Engineer: The target is a toxin from Burkholderiales, possibly a single domain of it: MSGGYLLSPLALADLSDIWDYSYSNWGADQADAYVLAIHAAYEELAQTLEKGRPGGQSAEHIRMGYRKYLIGSHVIFFRCQARDRVEVVRILNQRMDVPVHL

The starting binder is a nanobody, numbered sequentially along its chain: QVQLQESGGGLVQPGGSLRLSCSASGSIRILLLMGWYRQALGKQRELVANITYVGTTNYIDSVKGRFTISRDNAKNMVYLQMNSLKPEDTAVYFCNAFAIGSGGSGGVYDYWGQGTQVTVSS

Here is the predicted structure of the unmutated complex.
Amino acid sequence: MSGGYLLSPLALADLSDIWDYSYSNWGADQADAYVLAIHAAYEELAQTLEKGRPGGQSAEHIRMGYRKYLIGSHVIFFRCQARDRVEVVRILNQRMDVPVHL
Amino acid sequence: QVQLQESGGGLVQPGGSLRLSCSASGSIRILLLMGWYRQALGKQRELVANITYVGTTNYIDSVKGRFTISRDNAKNMVYLQMNSLKPEDTAVYFCNAFAIGSGGSGGVYDYWGQGTQVTVSS
Repeated sequence: MSGGYLLSPLALADLSDIWDYSYSNWGADQADAYVLAIHAAYEELAQTLEKGRPGGQSAEHIRMGYRKYLIGSHVIFFRCQARDRVEVVRILNQRMDVPVHL
Repeated sequence: QVQLQESGGGLVQPGGSLRLSCSASGSIRILLLMGWYRQALGKQRELVANITYVGTTNYIDSVKGRFTISRDNAKNMVYLQMNSLKPEDTAVYFCNAFAIGSGGSGGVYDYWGQGTQVTVSS
């Protein structure tokens, strides 16, 4: 059995920023729920890949080997690594200029 | 701040068992991903196992079938049951968590324990 996922240092920082922004605008309970929903999304991407299906959509028009998954107001950018592991590279607001930030 | 404290390490013979425990305390809102890493003398720290908030587990191949990770969200605990121990499992074992904390400026952070020594010696 293989699978699972890793968050890059930048993706971890993205999650922290998302929590901070959400807290400032909607309070701690909403920030917790939103970050948990993002966590559940990349967990599902890892489970789907373990079953042999890469989730999300191709993002190769932005960067070769990348896939994306929309959740709430954000996009999870990830790669499918060896042993069917998901590497979460960035979690960016869907309105950002993605090539500049990726 | 979130603090992680490991316990349960020690000296065992090959084929023996140990149960590691990690207690998370402090200003915790949610423990997202918890896991165990190990570092043998002269080697890099490596993932052993992790467990998600909903209980999905992942293991490195060398421990599959011998080690079991579990968590108790109500008590903020993660456990590693280690059976059929081998000399190559000798290492310092570190608890790790991705967590949402709530002290002063809350946020999502990566936390590490101090480590507990596991020695498997014939």

Where do they meet?

Analyst: Mainly on the target's helices, where hydrophobic Leu12, Leu15, Trp19, Val35 and Leu36 lie alongside Asp29, Asp32, His39 and Glu43, with Tyr5 on a strand. All three CDR loops take part. Every structure and outcome here is computed, not measured. Each design changes the incumbent, the best binder so far, and is compared with it.

Engineer: Does Arg29Lys in CDR1 make a better binder?

Analyst: No, a worse one, by prediction. Arginine packs on the target's Trp19, Ala28 and Asp32 and forms salt bridges with Asp29 and Asp32. The lysine variant has no reliable pose. Charge alone seems insufficient, perhaps because arginine's broad guanidinium group bridges carboxylates more readily.

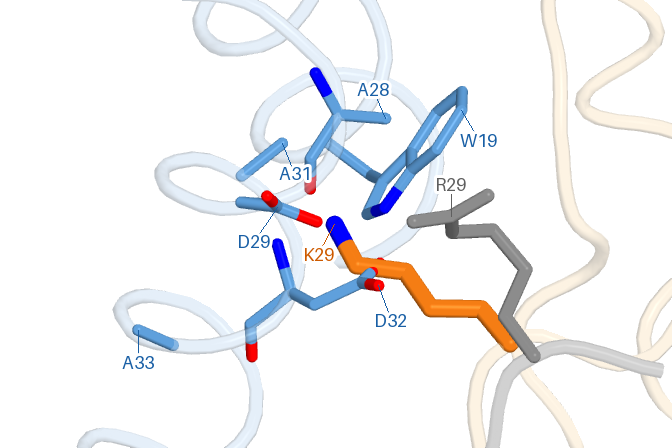
Arg29Lys overlaid on the incumbent's pose, with the old side chain gray, the new one orange and target residues, including Trp19, Asp29 and Asp32, blue. Only one of the repeated predictions is pictured each time, with dashes for its possible hydrogen bonds; some don't hold up in repeat predictions, and the text doesn't count them.

Engineer: Verdict on Val108Tyr in CDR3?

Analyst: Detrimental, as modelled. Valine rests against the target's Leu12, Leu15 and Ser16. Tyrosine's placement is uncertain, but its ring may be too large for that patch.

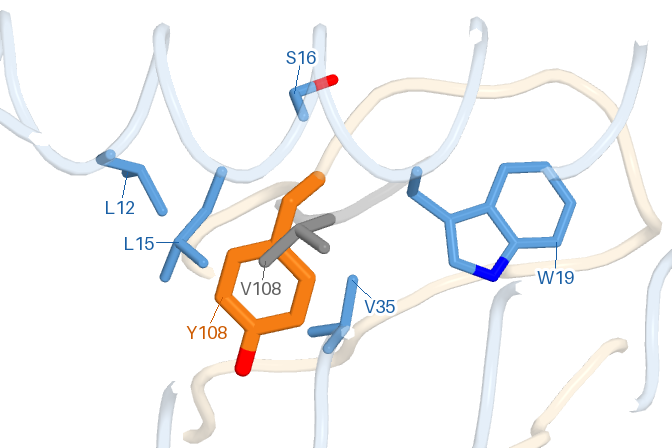
Val108Tyr overlaid on the incumbent's pose, near the target's Leu12, Leu15 and Ser16.

Engineer: Does the Asp110Tyr variant, also in CDR3, bind less or more avidly than the incumbent?

Analyst: Less avidly, the prediction says. Aspartate has no consistent target contact and the variant has no dependable pose, so contacts don't explain the loss.

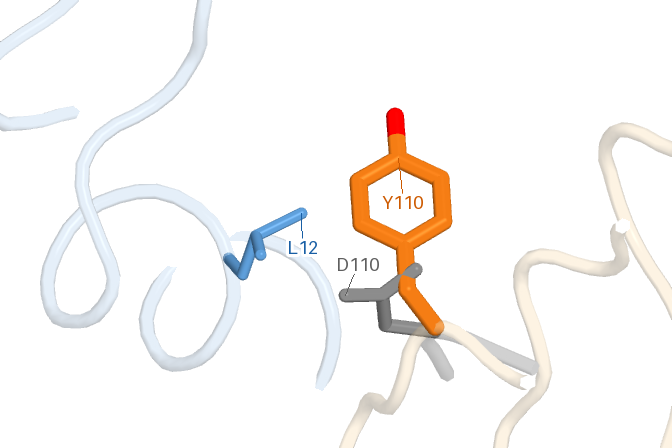
Asp110Tyr with the target's Leu12.

Engineer: Assess whether Gly107Ala in CDR3 damages binding.

Analyst: It does; predicted binding suffers. Glycine only grazes the target's Ser16, Trp19 and Asp20. The variant can't be placed with confidence, though even a methyl group might crowd the helix or restrict the loop.

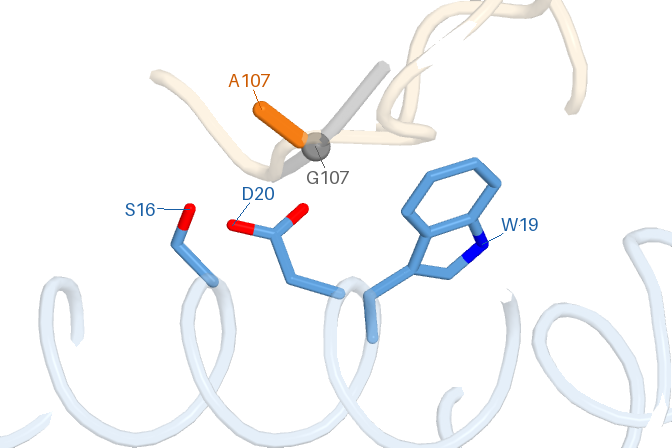
Gly107Ala overlaid on the incumbent's pose, beside the target's Ser16, Trp19 and Asp20.

Engineer: Does Leu32Phe in CDR1 improve the binder?

Analyst: No, it is computed to be worse. Leucine packs against the target's Leu36 and His39. Phenylalanine stays hydrophobic but yields no trustworthy pose; a rigid ring may fit poorly here.

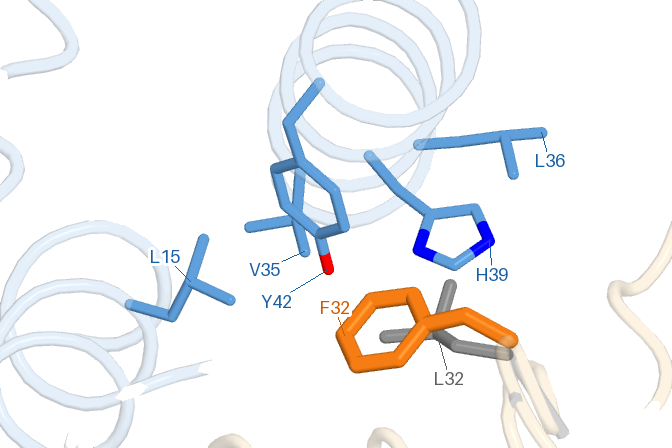
Leu32Phe overlaid on the incumbent's pose, near the target's Val35, Leu36 and His39.

Engineer: Verdict on Arg29Lys with Gly107Lys?

Analyst: Detrimental in the prediction, with the pose unresolved. This replaces both the salt-bridging arginine and the glycine skimming the target's helix. Arg29Lys already fares worse alone, so the effect of Gly107Lys is unknown.

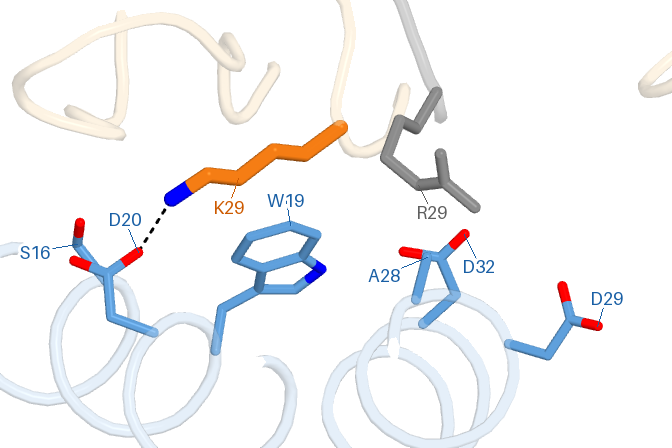
Arg29Lys with target residues including Trp19, Asp29 and Asp32.

Engineer: With Leu32His and CDR3's Gly106Ile, is binding less or more avid?

Analyst: Less avid, as computed. Histidine puts a polar ring where leucine meets the target's Leu36 and His39, and isoleucine adds bulk where glycine brushes Trp19 and Asp20. No firm pose emerges, and either change could be responsible.

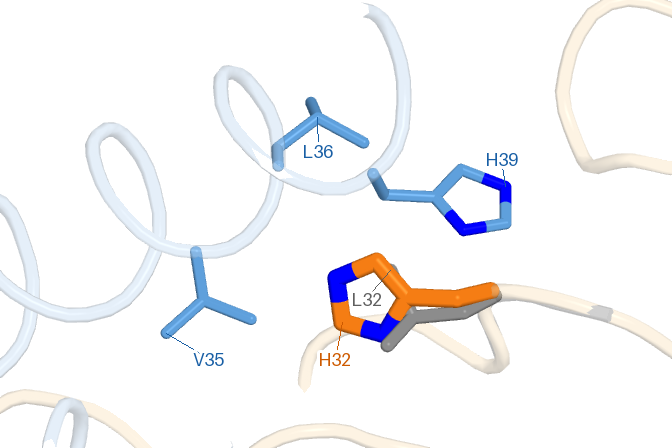
Leu32His overlaid on the incumbent's pose, beside the target's Val35, Leu36 and His39.

Engineer: Assess whether Leu33Trp in CDR1, with Val108Ala, damages binding.

Analyst: It does; modelled binding suffers. Tryptophan might crowd the target's Tyr5, where leucine packs, while alanine would cover less of Leu12 and Leu15 than valine. The pose is uncertain and the effects can't be separated.

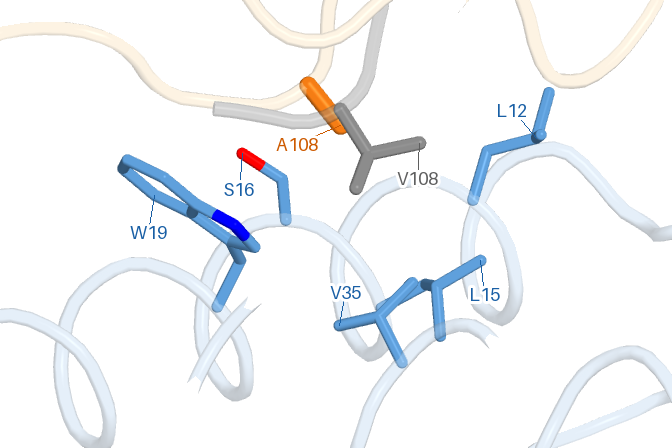
Val108Ala with target residues including Leu12, Leu15 and Ser16.

Engineer: Do Asn58Gly in CDR2 and Asp110Ser make a better binder?

Analyst: No, it's predicted to be about the same. Position 58 trades glancing contact with the target's Gly3 and Gly4 for glancing contact with Ser2 and Gly3, and the new serine just reaches Leu12. Both positions look peripheral. The incumbent stays.

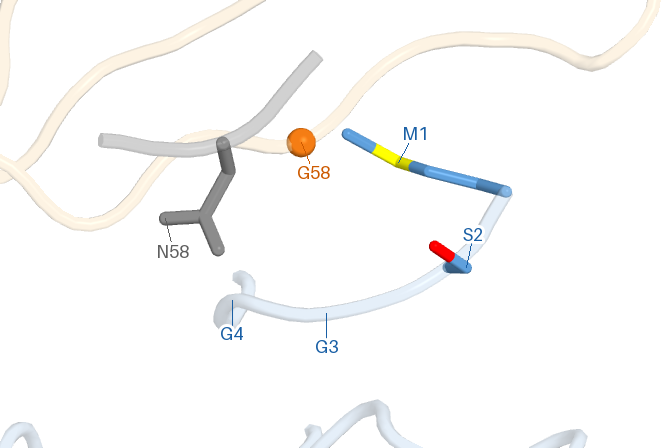
Asn58Gly beside the target's Met1, Ser2, Gly3 and Gly4.

Engineer: Verdict on Ile30Phe in CDR1?

Analyst: Detrimental, by computation. Isoleucine lies against the target's Asp32 and Leu36. Phenylalanine gives no convincing pose, and may be too bulky for that spot.

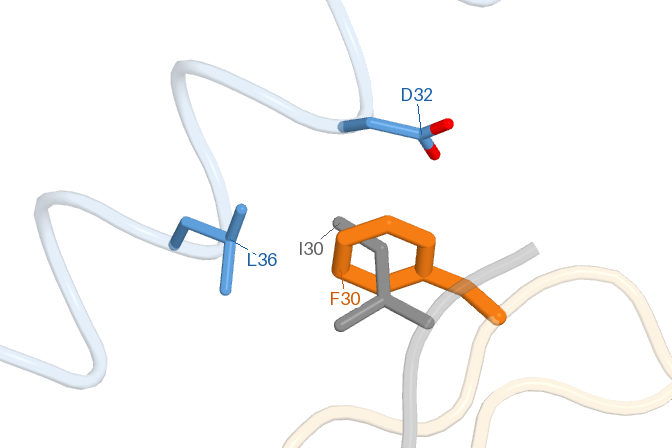
Ile30Phe with the target's Asp32 and Leu36.

Engineer: Does the Ile30Leu variant bind less or more avidly?

Analyst: About equally, in the prediction. Leucine matches isoleucine's size and hydrophobicity, but the pose is too doubtful to show whether it keeps the packing on the target's Asp32 and Leu36. Isoleucine stays.

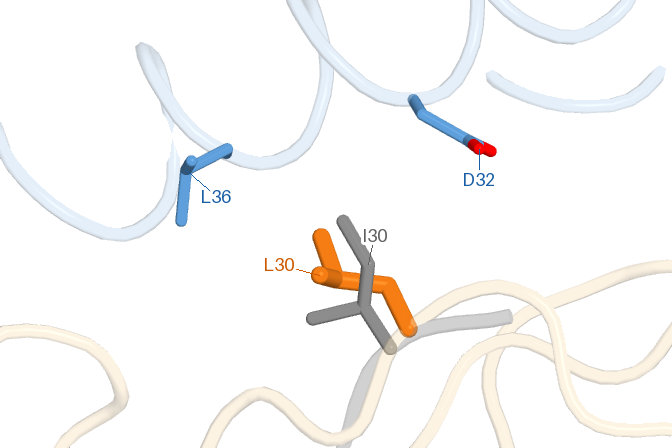
Ile30Leu with the target's Asp32 and Leu36.

Engineer: Assess whether Leu32Met damages binding.

Analyst: It doesn't; predicted binding is stable. Methionine keeps leucine's contacts with the target's Leu36 and His39 and adds Val35. A flexible aliphatic chain apparently fits better than a ring, but brings no clear gain, so leucine stays.

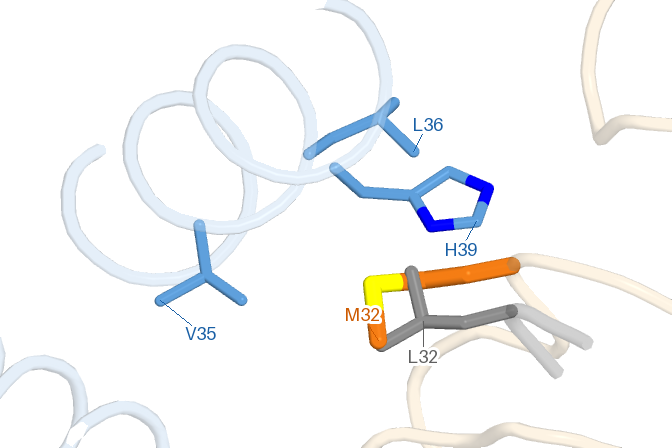
Leu32Met with the target's Val35, Leu36 and His39.

Engineer: Does Gly107Pro make a better binder?

Analyst: No, a worse one, as modelled, and its placement is unsettled. Like alanine, proline adds bulk and limits the backbone, suggesting that glycine's smallness or flexibility matters beside the target's Ser16, Trp19 and Asp20.

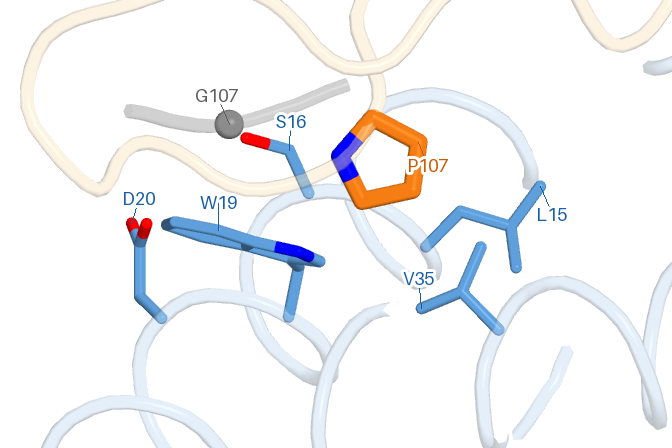
Gly107Pro overlaid on the incumbent's pose, near the target's Ser16, Trp19 and Asp20.

Engineer: Verdict on Leu33Asp with Thr52Ser in CDR2?

Analyst: Beneficial, by a large predicted margin. Where leucine only packs on the target's Tyr5, aspartate packs on and hydrogen-bonds to both Tyr5 and His39. Serine keeps threonine's hydrogen bond to the target's Glu43 but loses its packing there, and the binder's Ile100 gains contact with the target's Asp32. A carboxylate satisfying polar side chains is a plausible explanation, though neither change is tested alone. Both enter the new incumbent.

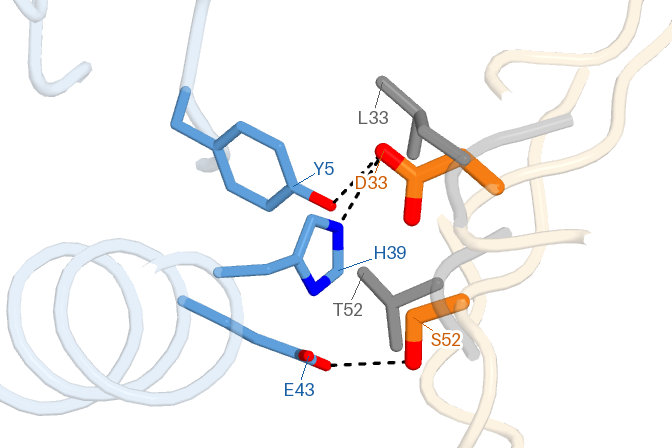
Leu33Asp and Thr52Ser with the target's Tyr5, His39 and Glu43.

Engineer: Does adding Asp110Glu make binding less or more avid?

Analyst: More avid, the prediction says. In this incumbent aspartate grazes the target's Leu12, and the longer glutamate does likewise, while the binder's Phe98 loses its packing on Leu15. The contacts don't account for the gain. Glu110 is carried forward.

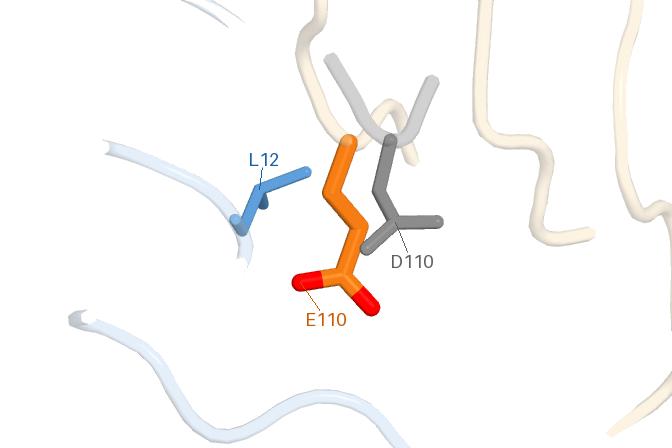
Asp110Glu with the target's Leu12.

Engineer: Assess whether Arg29Asn with Ile30Val damages binding.

Analyst: It does; computed binding suffers badly. Short, neutral asparagine loses the salt bridges to the target's Asp29 and Asp32 and merely brushes Trp19 and Asp32. Valine preserves the packing on Asp32 and Leu36. That points to losing arginine, though the pair leaves it unproven.

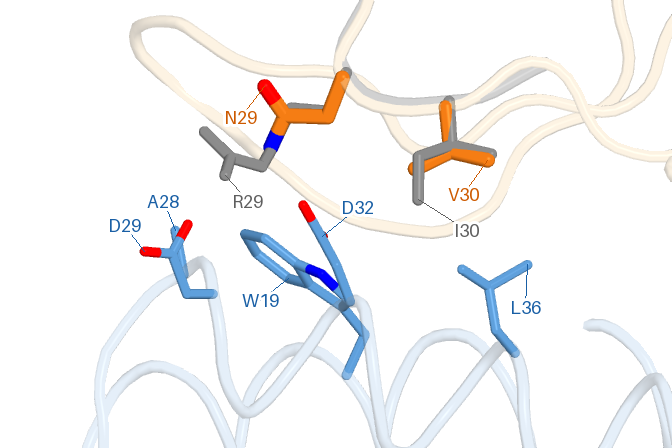
Arg29Asn and Ile30Val with the target's Trp19, Ala28, Asp29, Asp32 and Leu36.

Engineer: Do Ile30Leu and CDR3's Gly103Asp make a better binder?

Analyst: No, a far worse one, by prediction. Leucine keeps the target's Leu36 but loses Asp32, and aspartate gives up glycine's light touch on Trp19 and Tyr23. The binder's Arg29 also stops packing on Trp19, and its Ile100 on Val35. Ile30Leu alone is about neutral on the starting binder, which casts suspicion on Gly103Asp, but the background differs.

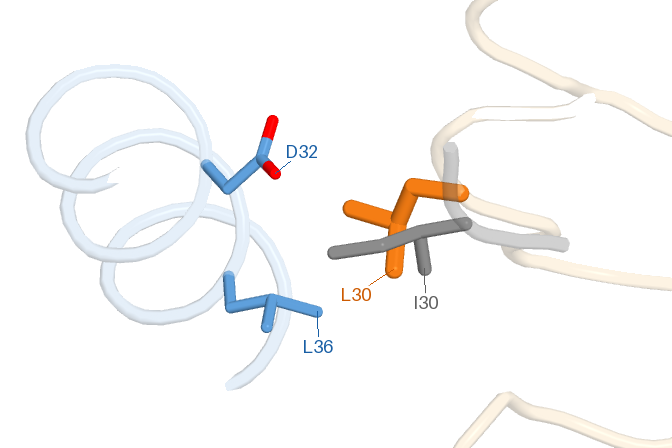
Ile30Leu with the target's Asp32 and Leu36.

Engineer: Verdict on Gly101Val in CDR3?

Analyst: Beneficial, as modelled. Glycine and valine both make only marginal contact with the target's Trp19, so contacts offer no explanation. Valine might steady the loop, but that is conjecture. It joins the incumbent.

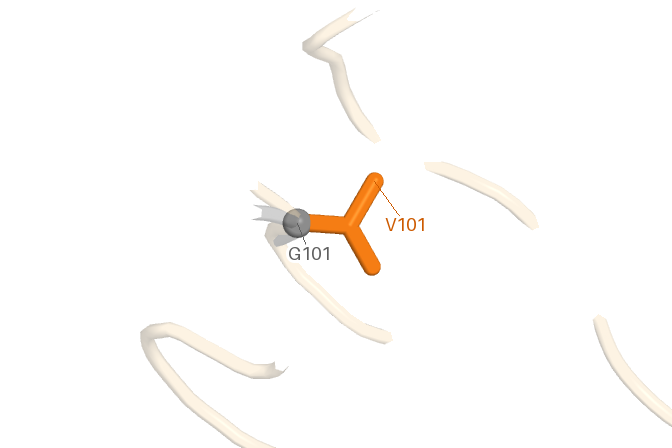
Gly101Val, with no target residue close enough to be drawn.

Engineer: Which design is best overall?

Analyst: The one carrying Leu33Asp, Thr52Ser, Gly101Val and Asp110Glu: QVQLQESGGGLVQPGGSLRLSCSASGSIRILLDMGWYRQALGKQRELVANISYVGTTNYIDSVKGRFTISRDNAKNMVYLQMNSLKPEDTAVYFCNAFAIVSGGSGGVYEYWGQGTQVTVSS

It is predicted to bind far better than the start, with a confidently modelled interface.

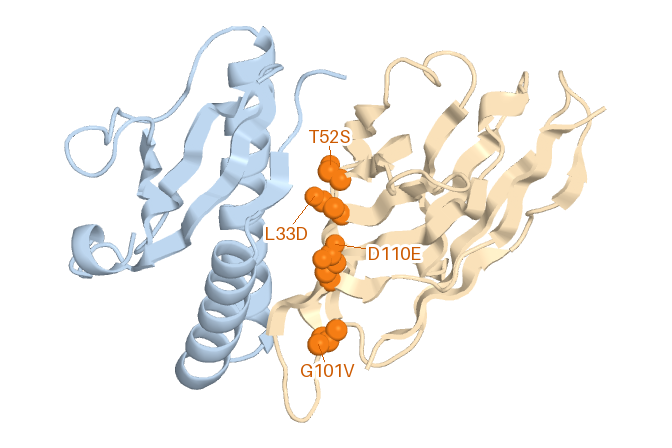
The final complex, target pale blue and binder pale orange, with side chains that differ from the start as orange spheres.

Engineer: What does this target want from a binder?

Analyst: The predictions favor polar partners arranged around compact hydrophobic packing. The binder's Arg29 pairs with the target's Asp29 and Asp32 and lies against Trp19. The binder's Asp33 hydrogen-bonds to the target's Tyr5 and His39, and its small hydroxyl-bearing Ser52 and Thr56 to Glu43.

For packing, they favor medium aliphatic side chains on the binder: Ile30 against the target's Asp32 and Leu36, leucine or methionine at 32 against His39, Ile100 against Trp19, Asp32 and Val35, and Val108 against Leu15, Ser16 and Val35, with a backbone hydrogen bond to Ser16. The binder's Tyr53 and Phe98 cover the target's Leu36 and Leu12, and its Leu47, Asn58 and Ile60 meet Met1. Val101 and Glu110 are favored for reasons the contacts don't reveal.

The predictions argue against replacing the binder's Arg29 or Gly107, and against aromatic rings at 30, 32, 108 or 110. Trp33, Asp103, Ile106 and Ala108 are also suspect, though each appears only alongside another change.